The target is the mRNA interferase RelE/StbE from Actinomycetes, or possibly one domain of it. Its site combines a largely hydrophobic helical surface, a neighboring strand and a pair of charged residues.

Target sequence: MTYEIIWEPRATNAALRFLKDDPVGLSAVYETVDTLAAEPRPANSIPYGSDDVLRLHIGDYRILYLIDDDVIRILVTHLGRVT

The binder is an antibody Fv, which starts as: VH: EVQLVQSGAEVKKPGESLKISCKGSGYKSTPLAVGWVRQMPGKGLEWMGIIIAGISYIRYSPSFQGQVTISADKSITTAYLQWSSLKASDTAMYYCARKVEGPDGPELHWGQGTLVTVSS VL: DIVMTQTPLSSPVTLGQPASISCRSSQSVVDSKGRNWLYWLQQRPGQPPRLLIYEASKRASGVPDRFSGSGAGTDFTLKISRVEAEDVGVYYCMQDLDFTWTFGGGTKVEIK

In silico complex, binder last:
Amino acid sequence: MTYEIIWEPRATNAALRFLKDDPVGLSAVYETVDTLAAEPRPANSIPYGSDDVLRLHIGDYRILYLIDDDVIRILVTHLGRVT
Amino acid sequence: EVQLVQSGAEVKKPGESLKISCKGSGYKSTPLAVGWVRQMPGKGLEWMGIIIAGISYIRYSPSFQGQVTISADKSITTAYLQWSSLKASDTAMYYCARKVEGPDGPELHWGQGTLVTVSS
Amino acid sequence: DIVMTQTPLSSPVTLGQPASISCRSSQSVVDSKGRNWLYWLQQRPGQPPRLLIYEASKRASGVPDRFSGSGAGTDFTLKISRVEAEDVGVYYCMQDLDFTWTFGGGTKVEIK
């Protein structure tokens, strides 16, 4: 069972900015997010306010994502970097 | 070994559709990021647009917005450039290119080109 | 859109002599960290383009040291210190400040 992964515009725009400064770090983010397609609730992902909104840390980055089990879709809603 | 391999040359008539491909290999650690470039016979390079499928990003040059469709297959690292109705003025060489961070700085890899000829 | 203007359009050069190519952008191609998002490409006859210079002045891997880039902001120069027969082709400047590429019109380098 494979979830479709969609990035919302705010998350996409953050990723574009980070790609210019830290392409290696963004490759790690992309690879980890890609694994969510097969495993949307990995052990290192933390519920954030509800059971369907989760936070995942990848190196210096944090993502928020929403799982929609009805349409088998993940929305990446936020990408941030700890400075 | 990083490679971009494009689909073969095409000879078409005006009004026909066409979808050409650019397959990347040798990468697994970066999002598929592909720019498309047109070169008309005897002319310079023209940027058509870019796709970064892994972060849901597509952007077209204003000159090509609405004229072509750029897409990608996330599972096989292939990008596509597509026309719904070709014109004779679409006769050109089409390149795909990918910008990648390598160990010795950025690299810019180009496909071999796909020659598209559109004539009555 | 950032417009890139190259001069000259053609540069016939005696073998072993220098060549100089100019590129001007309509807007600064410098990011907030002071990096110049300016590239130089070489296209030999019948071949796809290849990267020569990035960040205005840094040579890409495998590019001979006879190629050098200089400039900042809006004015950039590519120099070939001693032109060799393999340097025949068309040279383009390219900017990539915001994931929108624009190219100069090209400069043809040929042996006279």
């Amino acid at each position: 069972m494979t979830y479709e992964i969609i990035w919302e515009p705010r998350a996409t725009n953050a990723a574009l900015r980070f790609l210019k400064d830290d392409p290696v770090g963004l490759s790690a983010v992309y690879e980890t997010v890609d694994t969510l397609a097969a495993e949307p609730r990995p052990a290192n992902s933390i519920p954030y306010g509800s059971d369907d909104v989760l936070r995942l840390h990848i190196g210096d980055y944090r993502i928020l994502y929403l799982i929609d089990d009805d349409v088998i879709r993940i929305l990446v809603t936020h990408l941030g970097r700890v400075t | 070994e990083v490679q971009l391999v494009q689909s073969g040359a095409e000879v078409k008539k005006p009004g026909e559709s066409l979808k050409i491909s650019c397959k990347g290999s040798g990468y697994k650690s970066t999002p598929l990021a592909v720019g498309w470039v047109r070169q008309m016979p005897g002319k310079g390079l023209e940027w058509m647009g870019i796709i970064i499928a892994g972060i849901s990003y597509i952007r077209y040059s204003p000159s090509f917005q609405g004229q072509v469709t750029i897409s990608a297959d996330k599972s096989i690292t292939t990008a596509y450039l597509q026309w719904s109705s070709l014109k004779a003025s679409d006769t050109a060489m089409y390149y795909c290119a990918r910008k990648v961070e390598g160990p010795d700085g950025p690299e810019l890899h180009w496909g071999q080109g796909t020659l598209v000829t559109v004539s009555s | 859109d950032i417009v890139m203007t190259q001069t000259p359009l053609s540069s016939p050069v005696t073998l072993g002599q220098p060549a100089s190519i100019s590129c001007r952008s309509s807007q600064s191609v410098v990011d907030s960290k002071g990096r110049n998002w300016l590239y130089w490409l070489q296209q030999r006859p019948g071949q796809p383009p290849r990267l020569l210079i990035y960040e205005a002045s840094k040579r890409a891997s495998g590019v001979p040291d006879r190629f050098s880039g200089s400039g900042a902001g809006t004015d950039f120069t590519l120099k070939i210190s001693r032109v060799e027969a393999e340097d025949v082709g068309v040279y383009y400047c390219m900017q990539d400040l915001d994931f929108t590429w624009t190219f100069g019109g090209g400069t043809k380098v040929e042996i006279k």

Numbering is sequential along each chain rather than by an antibody scheme. Binder residues are marked heavy or light, and the rest belong to the target. All structures and binding outcomes here are computed, and none has been measured. Each variant is built on the current lead, initially the starting design.

The first swap, heavy G54R, replaces a CDR-H2 glycine whose backbone hydrogen-bonds to W7. The predicted interaction loses much of its strength against the current lead. No reliable pose emerges, perhaps because arginine crowds the loop's approach to the strand.

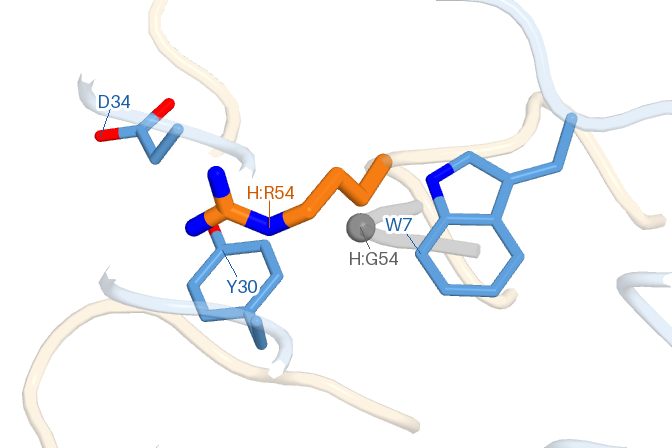
Heavy G54R laid onto the earlier pose, with the old residue gray, the new one orange and target W7, Y30 and D34 blue. The close-ups each come from a single predicted structure, whose polar contacts are dashed; only those that persist from model to model count as bonds in the text.

Heavy G54Y and S56M change two hydrogen-bond partners of W7, while light F99H changes a ring lying against L16, L19 and K20. Modelled binding strength seems far lower than the lead's. The histidine keeps those contacts and bonds to the L16 backbone, and the tyrosine reaches Y30. However, the bonds to W7, T12 and S27 disappear, suggesting that CDR-H2 is displaced.

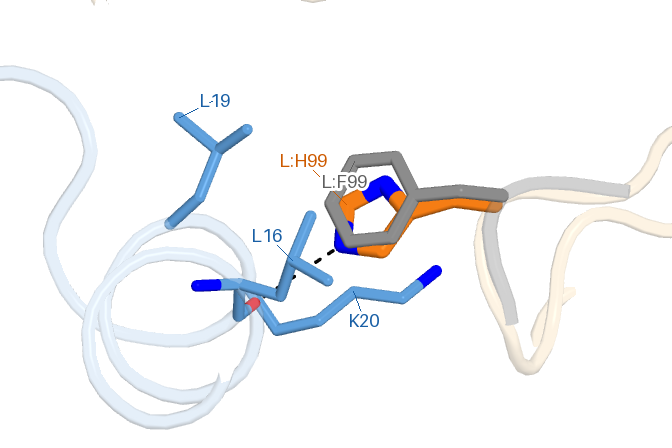
Light F99H beside target L16, L19 and K20.

Next, heavy S29F alters a backbone partner of S27, heavy I55L a side chain against W7, A15 and L16, and light K33N a salt bridge to D21. This variant is predicted to bind about as well as the lead. The phenylalanine only grazes S27 and the leucine loses L16, but the asparagine hydrogen-bonds to D21 and heavy K74 pairs with D34. Gains and losses may cancel.

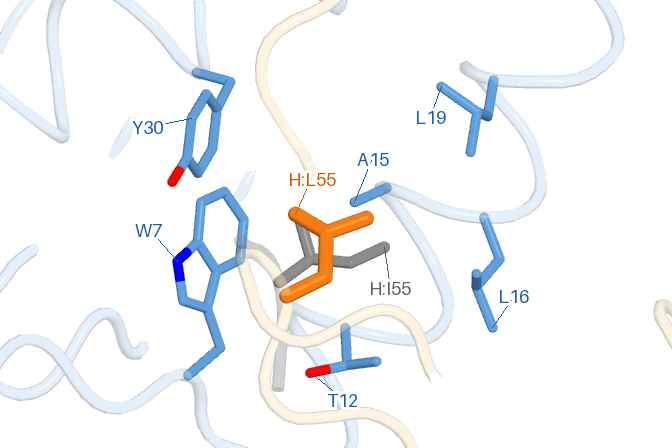
Heavy I55L among target W7, T12, A15, L16, L19 and Y30.

In CDR-H3, heavy E101F replaces a glutamate resting on P23. Carrying it, the binder is expected to bind more strongly than the lead. The ring settles against L19, and this nonpolar patch probably suits it better than a carboxylate. Heavy S29 loses its bond to S27, while light D31 no longer sits close to the like-charged D21. This variant becomes the current lead.

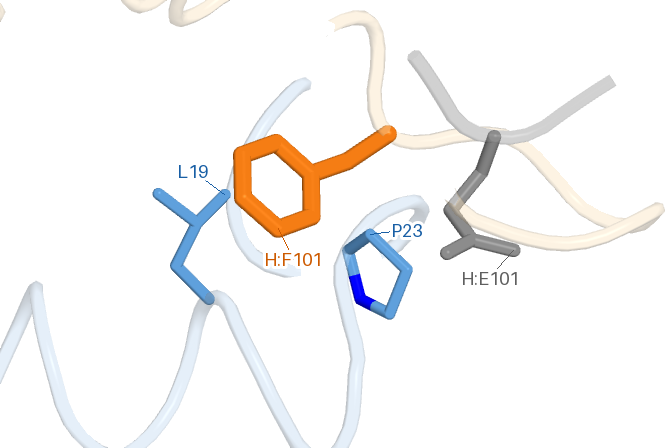
Heavy E101F with target L19 and P23.

Light D31S removes a CDR-L1 acid that only brushes K20. Affinity is estimated to be far lower than the lead's. The serine makes no lasting contact, and light R35 loses its bonds to K20 and D21. The aspartate may hold that arginine in position, so a residue can matter while scarcely touching the target.

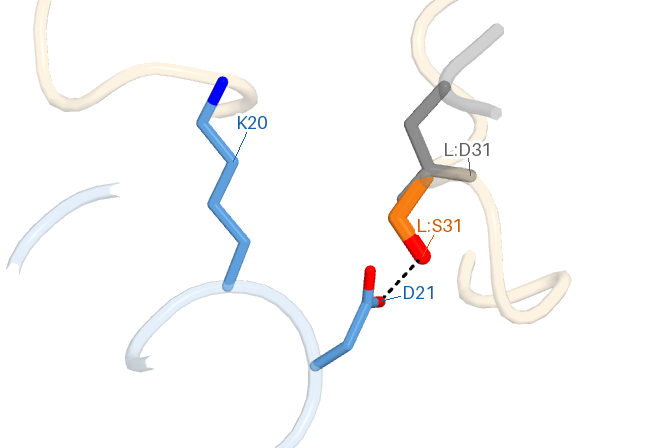
Light D31S near target K20 and D21.

Heavy S56V replaces a serine that lies against W7 and hydrogen-bonds to its backbone. The computed interaction weakens sharply relative to the lead. Valine has no hydroxyl and finds no stable contact, and heavy I55 loses its backbone bond to T12. The serine probably anchors this stretch of loop.

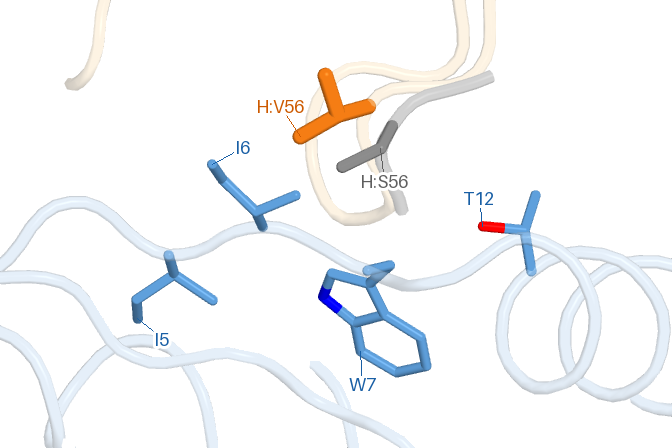
Heavy S56V with target I5, I6, W7 and T12.

Heavy G54R returns at the W7 contact, joined by heavy Y57E, at a ring covering T12 and L16, and light R35M, at a partner of K20 and D21. Predicted binding strength falls far below the lead's. Without a dependable pose the cause is unclear, though crowding, lost packing and a lost salt bridge are all plausible.

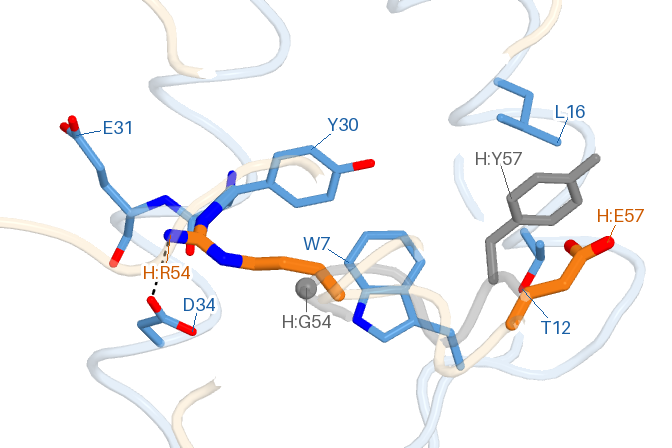
Heavy G54R and Y57E with target W7, T12, L16, Y30, E31 and D34.

Heavy I52N changes a residue skimming L16 and L19, heavy Y57V the ring on T12 and L16, and light K33R a lysine against D21. This variant is modelled as a much weaker binder than the lead. Its placement is uncertain, but reduced hydrophobic cover around L16 could contribute.

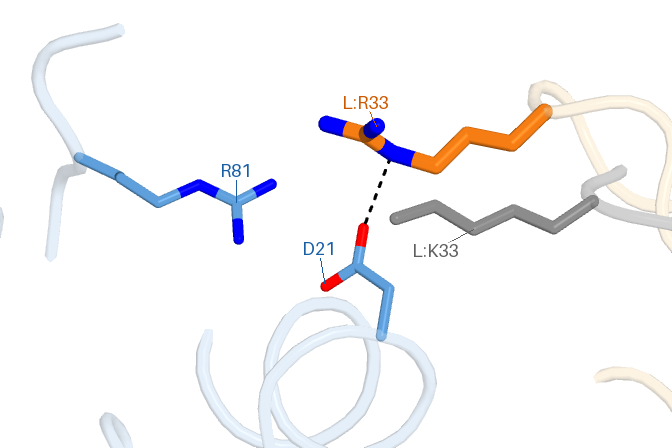
Light K33R with target D21 and R81.

Heavy T30M lengthens a CDR-H1 residue at the fringe of S27 and Y30. With this swap, predicted binding is about the same as the lead's. Methionine touches both just as lightly, apparently adding little, and is not kept.

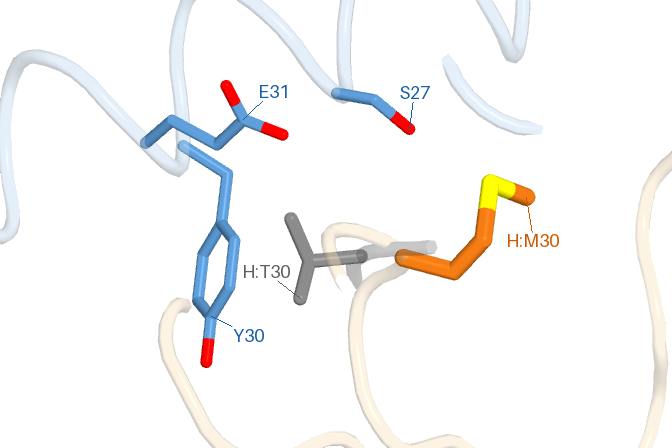
Heavy T30M near target S27, Y30 and E31.

Heavy G54W, heavy I55R and light L97W alter residues whose backbones bond to W7, T12 and K20, respectively. Estimated affinity is far below the lead's. No convincing pose is found, possibly because the swaps add bulk at close contacts and put a charge on a hydrophobic surface.

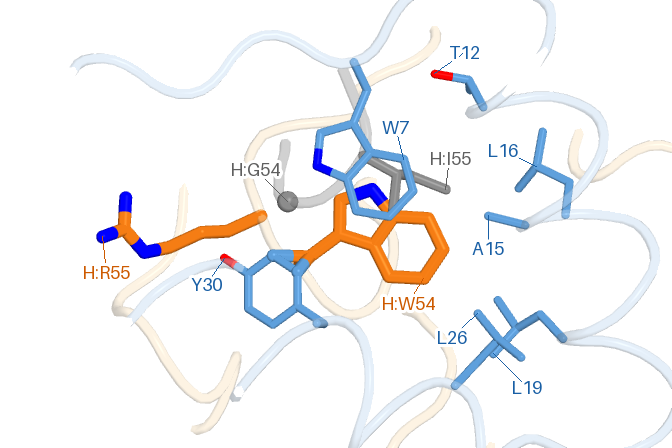
Heavy G54W and I55R among target W7, T12, A15, L16, L19, L26 and Y30.

Heavy I55W enlarges the side chain against W7, A15 and L16, while light K33V and W37Y change contacts with D21 and K20. The modelled interaction loses considerable strength against the lead. The complex cannot be placed reliably. Tryptophan may overfill the isoleucine's space, but the light swaps could also be responsible.

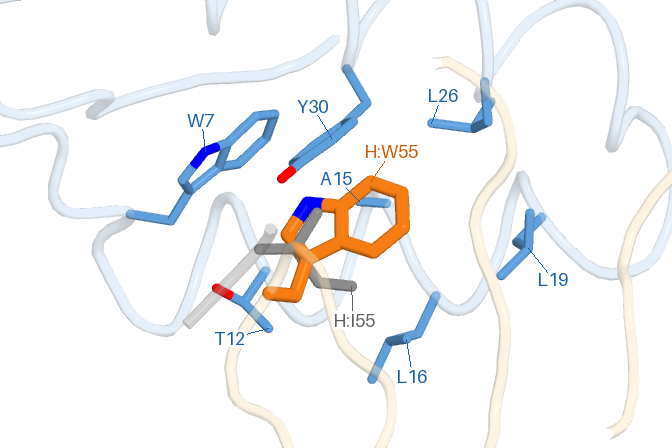
Heavy I55W among target W7, T12, A15, L16, L19, L26 and Y30.

Heavy P31I replaces a CDR-H1 proline on L19 and Y30, heavy V34I a valine with no regular target contact, and heavy G54A the glycine bonded to W7. Computed binding strength seems higher than the lead's. Heavy I31 additionally reaches L26 and S27, heavy A54 keeps the W7 bond while meeting Y30, and heavy I34 stays off the target. Fuller hydrophobic packing is a likely reason, though no single swap can be credited. All three enter the current lead.

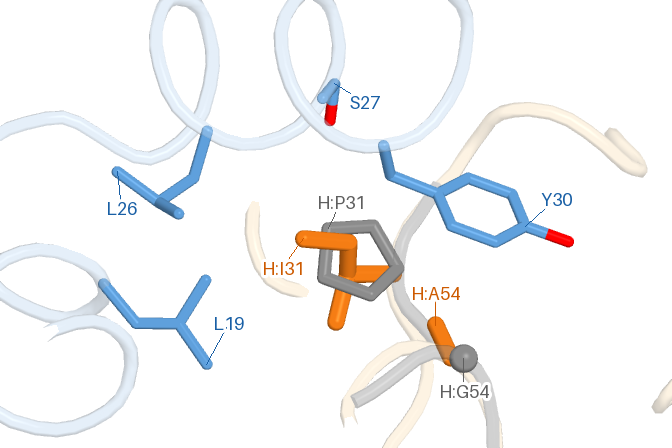
Heavy P31I and G54A with target L19, L26, S27 and Y30.

Heavy A54R changes that alanine at W7 and Y30, alongside heavy F101S and light W37Y, at rings on L19 and K20. This variant is predicted to be a far weaker binder than the lead. The arginine keeps its position's contacts and forms a salt bridge to D34, but the serine only grazes P23, the tyrosine hardly reaches K20, and heavy I31 loses L26 and S27. Lost packing probably outweighs the new charge pair.

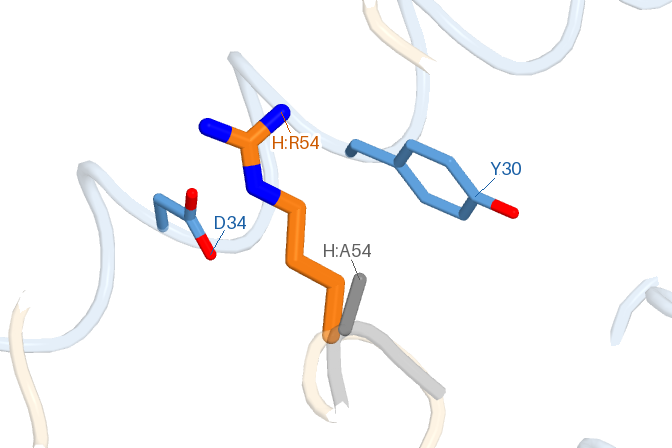
Heavy A54R with target Y30 and D34.

Heavy S56N and Y57F alter the contacts with W7 and with T12 and L16, while heavy K99L replaces a CDR-H3 lysine with no steady partner on the target. Carrying these, the binder is expected to roughly match the lead, which stays unchanged. Asparagine preserves the W7 backbone bond and phenylalanine the packing, suggesting that both supply the chemistry needed.

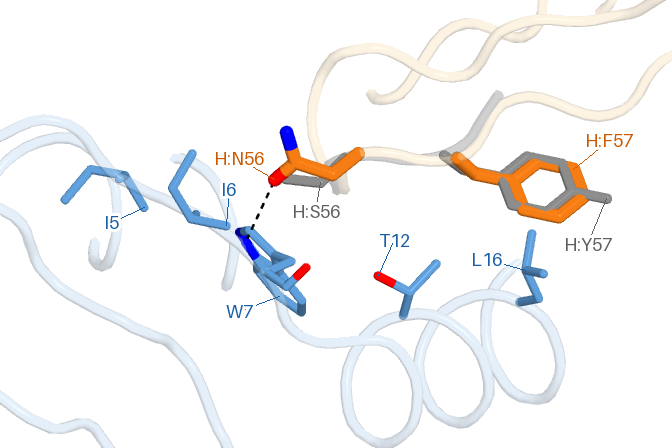
Heavy S56N and Y57F with target I5, I6, W7, T12 and L16.

Heavy A54R now comes alone, at the alanine touching W7 and Y30. Affinity is estimated to be lower than the lead's. Both contacts persist, but no salt bridge to D34 appears, and framework residue heavy I76 loses Y30. The long side chain seems to disturb neighboring packing.

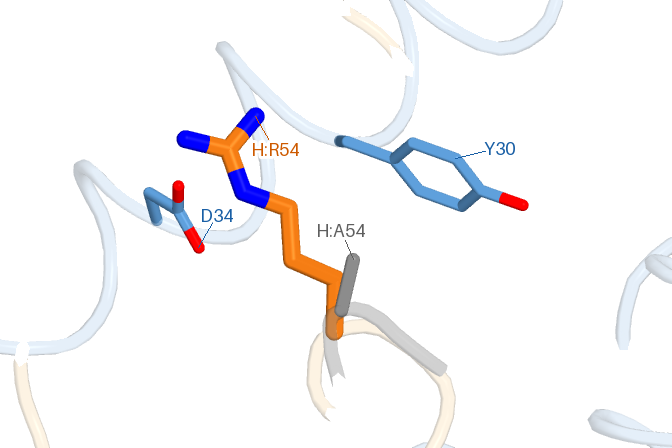
Heavy A54R beside target Y30 and D34.

Heavy K28Y, S56F and F101T change a faint contact with Y30, a hydrogen bond to W7 and the ring on L19. The predicted interaction is much weaker than the lead's. The new phenylalanine spreads over I5, I6 and W7 without the hydrogen bond, the threonine just brushes P23, and the tyrosine finds no stable partner. Extra strand contact apparently cannot repay these losses.

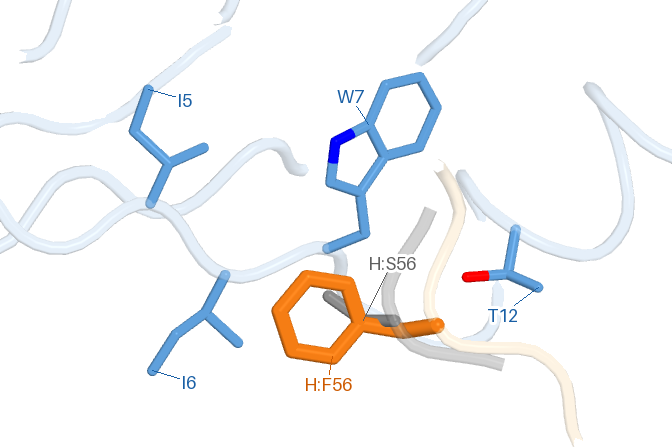
Heavy S56F with target I5, I6, W7 and T12.

Heavy A33I and K99L change residues without lasting target contacts, and heavy Y57F changes the ring on T12 and L16. Modelled binding strength seems higher than the lead's. Heavy I33 lightly touches L19, heavy F57 retains the packing, heavy L99 stays off the target, and light D96 gains a salt bridge to K20. The earlier level result with heavy Y57F and K99L hints at a role for heavy A33I, but that variant also carried heavy S56N, so the cause remains open. All three swaps are kept.

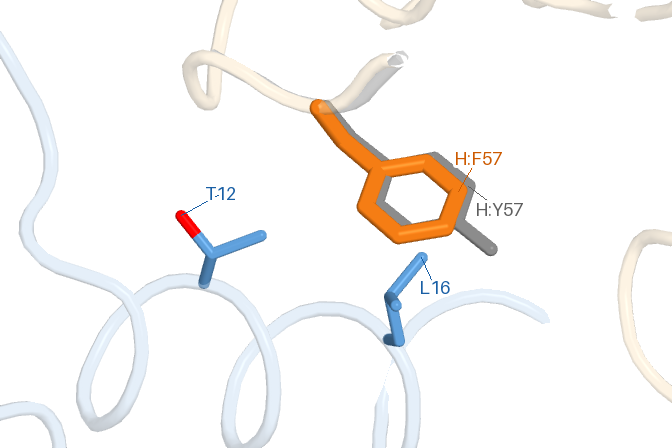
Heavy Y57F against target T12 and L16.

This last variant is the best overall and is predicted to bind far more strongly than the start, with a confidently modelled interface. It carries heavy P31I, A33I, V34I, G54A, Y57F, K99L and E101F.

Final sequence: VH: EVQLVQSGAEVKKPGESLKISCKGSGYKSTILIIGWVRQMPGKGLEWMGIIIAAISFIRYSPSFQGQVTISADKSITTAYLQWSSLKASDTAMYYCARLVFGPDGPELHWGQGTLVTVSS VL: DIVMTQTPLSSPVTLGQPASISCRSSQSVVDSKGRNWLYWLQQRPGQPPRLLIYEASKRASGVPDRFSGSGAGTDFTLKISRVEAEDVGVYYCMQDLDFTWTFGGGTKVEIK

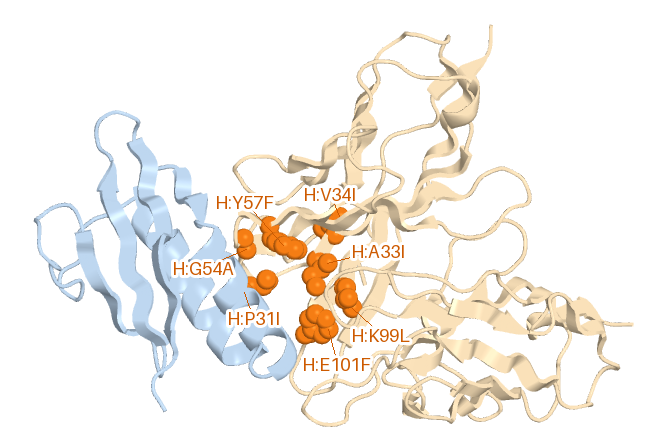
The final complex, with the target pale blue, the binder pale orange and side chains that differ from the start as orange spheres.

For this target, the predictions favor hydrophobic cover of the helical surface, flanked by polar anchors. That means an aliphatic side chain at heavy 31 for L19, L26 and Y30, isoleucine or perhaps leucine at heavy 55, and aromatic rings at heavy 57, heavy 101 and light 99 around L16 and L19. Along the strand at W7, they favor a small residue such as alanine at heavy 54 and a compact hydrogen-bonding one, serine or asparagine, at heavy 56. Around K20 and D21, they favor keeping light R35, W37 and D96, the backbone bond from light L97, and light D31 despite its like charge near D21. They disfavor bulk at heavy 54 and nonpolar side chains at heavy 56. With less certainty, since those swaps only appear in combinations, they also disfavor very large or charged residues at heavy 55 and losing the rings at heavy 57 and 101.